The target is the MGS-like domain of the carbamoyl phosphate synthase large chain from Macrococcus caseolyticus.

Target sequence: LQVKDHGTVLITVADKDKAEALGLAKRFHEVGYRIMATSGTAKLLKENDIPVVEVSKIGNEFNLLDVIRDGHVQIVINTMTKGKQIERDGFQIRRDSVDNGVPCLTSLDTARALLEVIESMTFNMNQM

Starting nanobody, numbered sequentially along the chain: EVQLVESGGGLVQAGGSLRLSCVASGITISDNWLAWYRQPPGNERDWVATIFLGLTSYADSVKGRFTVSRDNAKNTLYLQMNSLEPEDTATYYCWDEDSRIWGQGTLVTVSS

All structures and outcomes here are computed predictions, not laboratory measurements.

## Mutant 1

Q: Does the binder edit Trp33→Leu, in CDR1, improve binding to the target?

A: Yes, an improvement is predicted, and this mutant becomes the incumbent, the design on which further edits are made. Trp33 lies against target Arg34, Met36 and Val53, whereas leucine touches Arg34 and Pro51. The binder's framework gains hydrogen bonds to target Asp49, while CDR2 loses contacts with target Val52 and His72. The smaller side chain may let the nanobody settle differently.

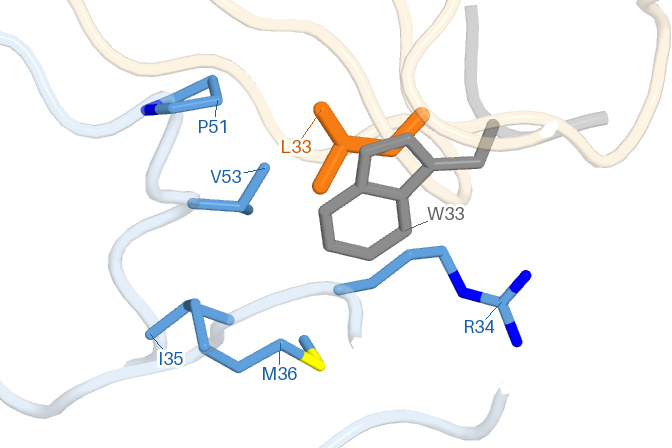
Trp33→Leu near target Arg34, Met36, Pro51 and Val53, with the old side chain gray, the new one orange and target residues blue. Dashes in these pictures mark polar contacts in a single prediction; the description keeps to bonds found in a majority of the models.

## Mutant 2

Q: Could Leu55→Glu, in CDR2, weaken the interaction?

A: Yes, it is expected to weaken it greatly. Leu55 rests on target Val53, and with glutamate the binder has no reliable placement. Burying a charge against this nonpolar surface is probably costly.

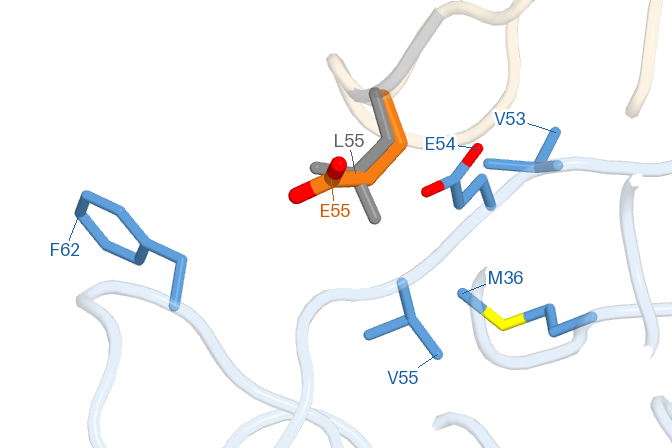
Leu55→Glu overlaid on the incumbent's pose, near target Met36, Val53, Val55 and Phe62.

## Mutant 3

Q: True or false: Phe52→Leu, in CDR2, strengthens binding.

A: False; predicted binding gets far weaker. Phe52 covers target Arg34, Met36 and Val53, and the mutant's docking is uncertain. Leucine is also hydrophobic, so the ring's breadth and flatness seem to matter.

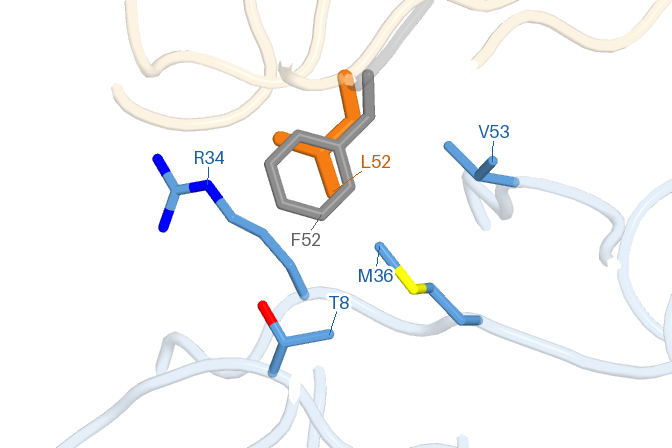
Phe52→Leu beside target Thr8, Arg34, Met36 and Val53.

## Mutant 4

Q: Does Leu53→Gly, in CDR2, weaken the interaction?

A: Yes, it sharply weakens the modelled interaction. Leu53 leans on target His72, and no convincing complex emerges without it. Glycine removes the side chain and may also loosen the loop.

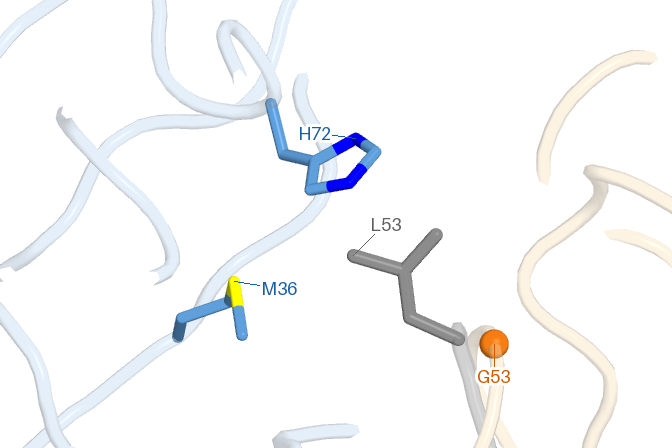
Leu53→Gly overlaid on the incumbent's pose, near target Met36 and His72.

## Mutant 5

Q: For Ser57→Ile with Tyr58→Trp, both in CDR2, what is the direction of any change in binding?

A: Downward: computed binding deteriorates severely. In the incumbent, Ser57 hydrogen-bonds to the backbone of target Glu54, and Tyr58 grazes target Lys46. The mutant cannot be placed reliably. Isoleucine lacks the hydroxyl and tryptophan adds bulk, but neither edit can be blamed alone.

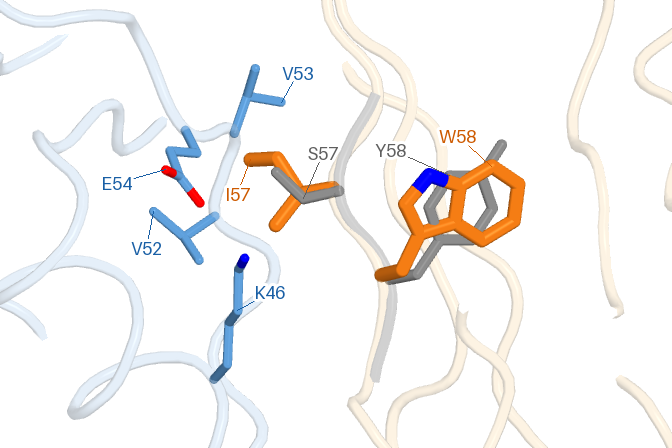
Ser57→Ile and Tyr58→Trp overlaid on the incumbent's pose, near target Lys46 and Glu54.

## Mutant 6

Q: Could you say whether Ser57→Thr in CDR2, with Asp98→Phe in CDR3, is favourable for binding?

A: No, the pair is predicted to be highly unfavourable. The incumbent's Ser57 bonds to the backbone of target Glu54, and its Asp98 forms a salt bridge with target Arg34. The mutant finds no clear binding mode. Threonine keeps a hydroxyl while phenylalanine drops the charge, so the bridge is a plausible but unproven cause.

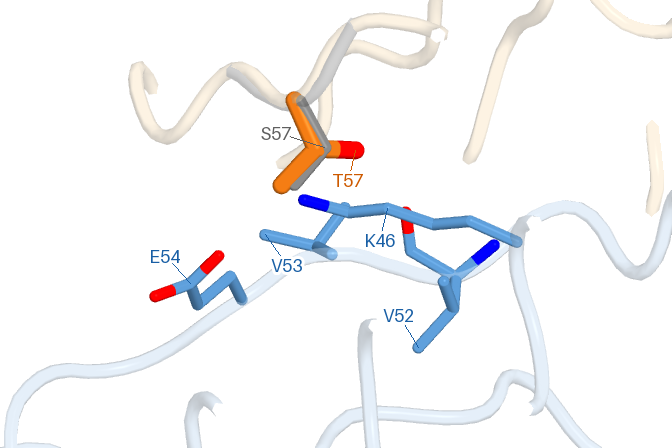
Ser57→Thr overlaid on the incumbent's pose, near target Lys46 and Glu54.

## Mutant 7

Q: Does Tyr58→Gln in CDR2, with Asp98→Phe in CDR3, represent an improvement?

A: No, a large predicted regression. Tyr58 only brushes target Lys46, but the charge that pairs with target Arg34 is again removed, and placement is again uncertain. Suspicion of Asp98→Phe grows, though it is not isolated.

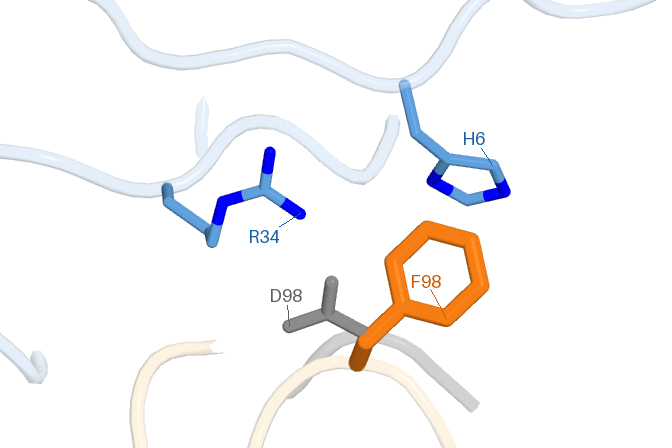
Asp98→Phe beside target His6 and Arg34.

## Mutant 8

Q: Could Leu33→Asn in CDR1, with Arg100→Phe in CDR3, weaken the interaction?

A: Yes, much weaker binding is expected. Leu33 touches target Arg34 and Pro51, and binder Arg100 hydrogen-bonds to the backbone of target His29 and Glu30. Asparagine makes a nonpolar contact polar, and a phenyl ring cannot donate those bonds. Either could explain why no dependable complex appears.

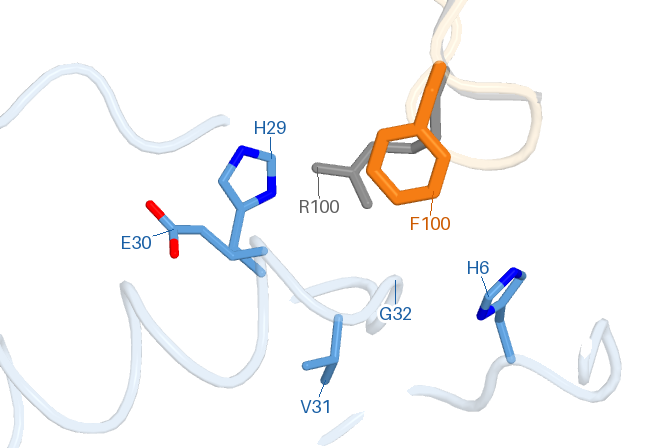
Arg100→Phe overlaid on the incumbent's pose, near target His29 and Glu30.

## Mutant 9

Q: True or false: Leu53→Tyr with Gly54→Tyr, both in CDR2, strengthens binding.

A: True, predicted binding improves, and both edits join the incumbent. Tyr53 keeps leucine's contact with target His72. Where glycine has no steady partner, Tyr54 lies against target Phe62, Val67 and His72 and hydrogen-bonds to Asp70. Binder Leu55 also gains target Met36 and Val55, while the framework's bonds to target Asp49 disappear. The new contacts suggest that Tyr54 fills an unused patch, although the edits arrive together.

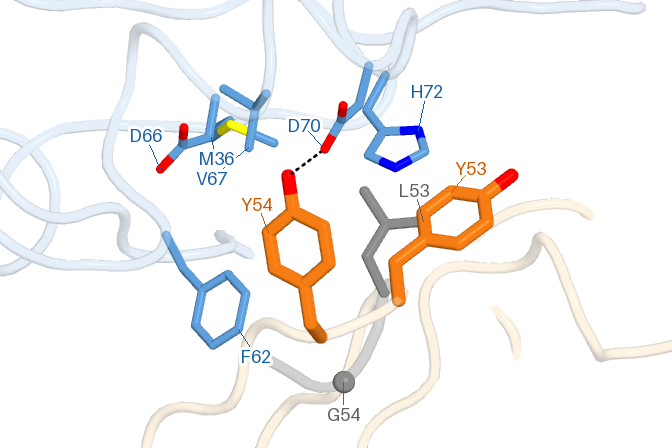
Gly54→Tyr and Leu53→Tyr beside target Phe62, Val67, Asp70 and His72.

## Mutant 10

Q: Does Ser57→Asp, in CDR2, weaken the interaction?

A: No, the modelled interaction tightens, and Asp57 is carried forward. Serine now only skims target Lys46 and Glu54. Aspartate forms a salt bridge with that lysine and a hydrogen bond to the glutamate's backbone, and binder Thr50 gains contact with target Val53. These gains apparently outweigh the nearby negative charge of target Glu54.

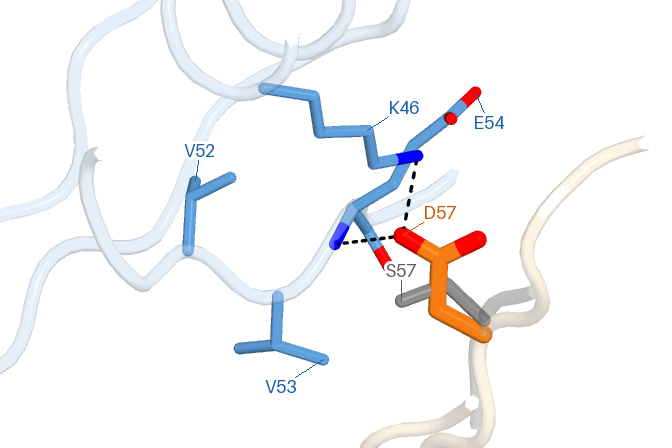
Ser57→Asp beside target Lys46, Val53 and Glu54.

## Mutant 11

Q: For Leu33→Trp in CDR1, with Thr56→Gln in CDR2, which way does binding move, if at all?

A: No clear change is predicted, so the incumbent stays. Tryptophan keeps target Arg34 and Val53 and adds Val52, but other packing is lost, including binder Phe52 on target Val53. Gains and losses may cancel. Neither residue at binder position 56 steadily touches the target.

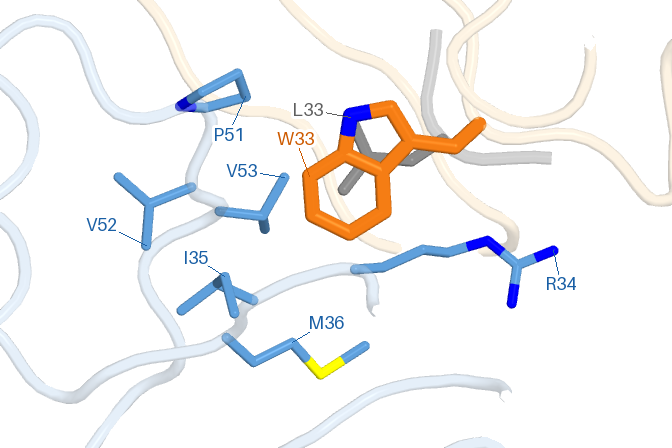
Leu33→Trp beside target Arg34, Val52 and Val53.

## Mutant 12

Q: Is Glu97→Ile, in CDR3, a favourable change?

A: No, it is computed to be unfavourable. Glu97 hydrogen-bonds to target His29 and touches Pro51, whereas isoleucine rests on target His29 and Arg34. Some packing appears elsewhere, but binder Asp98 and Arg100 lose theirs against target Arg34 and His29, respectively. Nonpolar contact seems a poor substitute for the hydrogen bond.

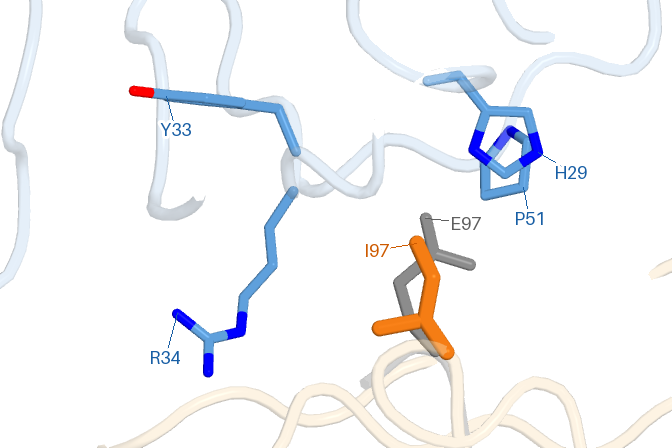
Glu97→Ile beside target His29, Arg34 and Pro51.

## Mutant 13

Q: Does Leu33→Trp alone, in CDR1, improve binding?

A: No; predicted binding is about the same, and leucine stays. Tryptophan adds target Ile35 and Val52 to leucine's contacts, but binder Phe52 loses target Val53, and binder Asp98 loses its packing against target Arg34. Leucine's advantage in mutant 1 therefore seems to depend on the surrounding interface.

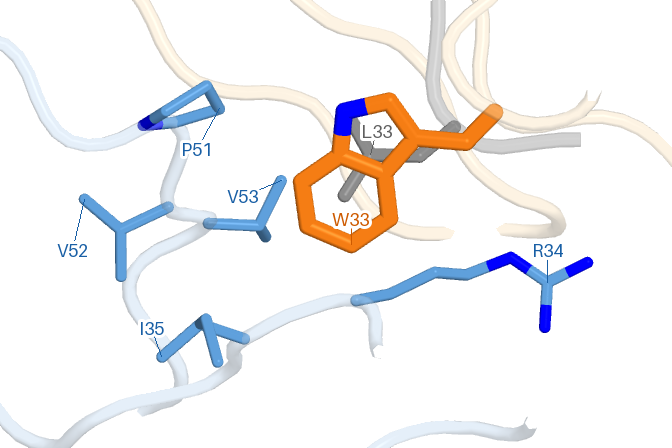
Leu33→Trp beside target Arg34, Ile35, Val52 and Val53.

## Mutant 14

Q: Could Tyr53→Gln, in CDR2, weaken the interaction?

A: Yes, a severe weakening is predicted. Tyr53 sits against target His72, and with glutamine the binder has no well-defined position. Since leucine also makes this contact, the site probably prefers a substantial nonpolar surface to a flexible amide.

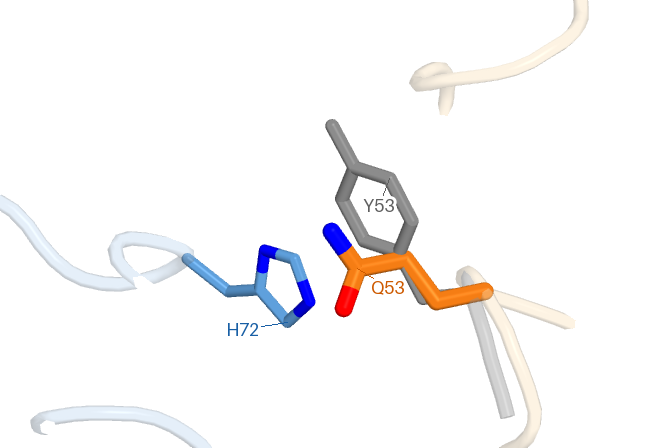
Tyr53→Gln overlaid on the incumbent's pose, near target His72.

## Mutant 15

Q: True or false: Tyr53→Gly, in CDR2, strengthens binding.

A: False; modelled binding gets far weaker. The ring that meets target His72 is gone, and docking becomes uncertain, as in mutant 4. Binder Tyr54 touches the same histidine but apparently cannot compensate.

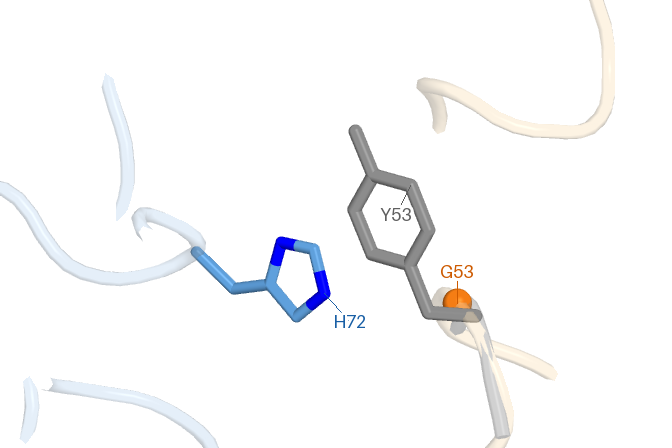
Tyr53→Gly overlaid on the incumbent's pose, near target His72.

## Mutant 16

Q: Does Asp98→Glu, in CDR3, weaken the interaction?

A: Yes, it weakens the predicted interaction. Glutamate preserves the salt bridge with target Arg34 but loses aspartate's packing against it. The charge is unchanged, so the longer side chain probably fits less snugly.

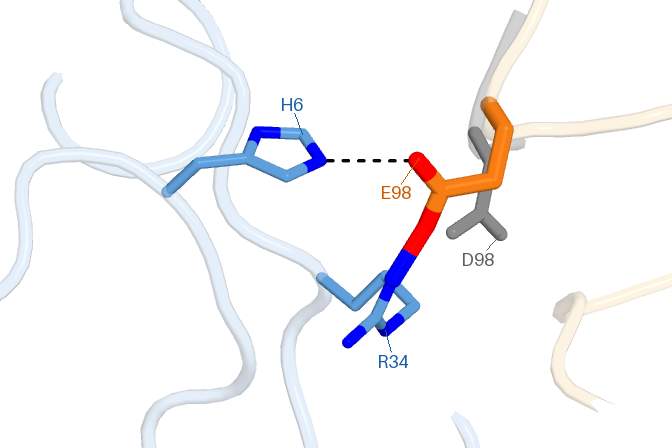
Asp98→Glu beside target His6 and Arg34.

## Mutant 17

Q: For Tyr54→Ser, in CDR2, what is the direction of any change in binding?

A: Downward: computed binding falls steeply. The incumbent's Tyr54 nestles against target Phe62, Val67 and His72, and hydrogen-bonds to Asp70 and the backbone of Asp66 and Val67. Serine scarcely reaches target Phe62, and binder Thr50 and Leu55 also lose packing. A hydroxyl evidently needs the ring's reach and surface here, supporting Tyr54's role in mutant 9.

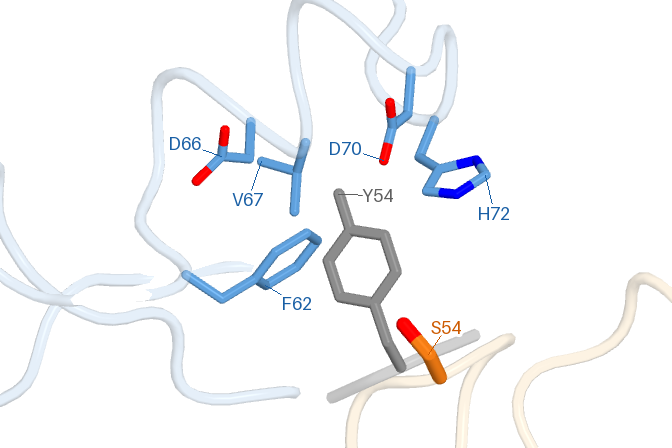
Tyr54→Ser beside target Phe62, Asp66, Val67, Asp70 and His72.

## What the target wants

The best design is mutant 10, carrying Trp33→Leu, Leu53→Tyr, Gly54→Tyr and Ser57→Asp. It is predicted to bind far better than the start, with a confidently modelled interface.

Final sequence: EVQLVESGGGLVQAGGSLRLSCVASGITISDNLLAWYRQPPGNERDWVATIFYYLTDYADSVKGRFTVSRDNAKNTLYLQMNSLEPEDTATYYCWDEDSRIWGQGTLVTVSS

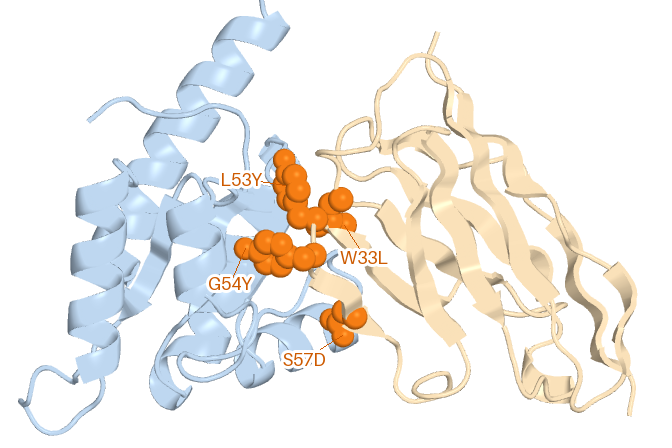
The final complex, with the target pale blue, the binder pale orange and side chains that differ from the start as orange spheres.

The predictions favor a largely nonpolar CDR2 core. Binder Phe52 and Leu55 cover target Met36 and Val53, and a tyrosine or leucine at binder position 53 meets target His72. Binder Tyr54 offers a ring to target Phe62 and Val67 and a hydrogen bond to Asp70. At binder position 33, leucine and tryptophan fare about equally in the final setting.

Around that core, they favor well-fitted polar partners: binder Asp57 for target Lys46, the short acid Asp98 for target Arg34, and binder Glu97 and Arg100 for hydrogen bonds around target His29, though Arg100 is never edited alone.

On the binder, they disfavor leucine at 52, glycine or glutamine at 53, serine at 54, glutamate at 55, isoleucine at 97 and a longer acid at 98. Keeping a residue's chemical class is no guarantee when its shape or reach changes.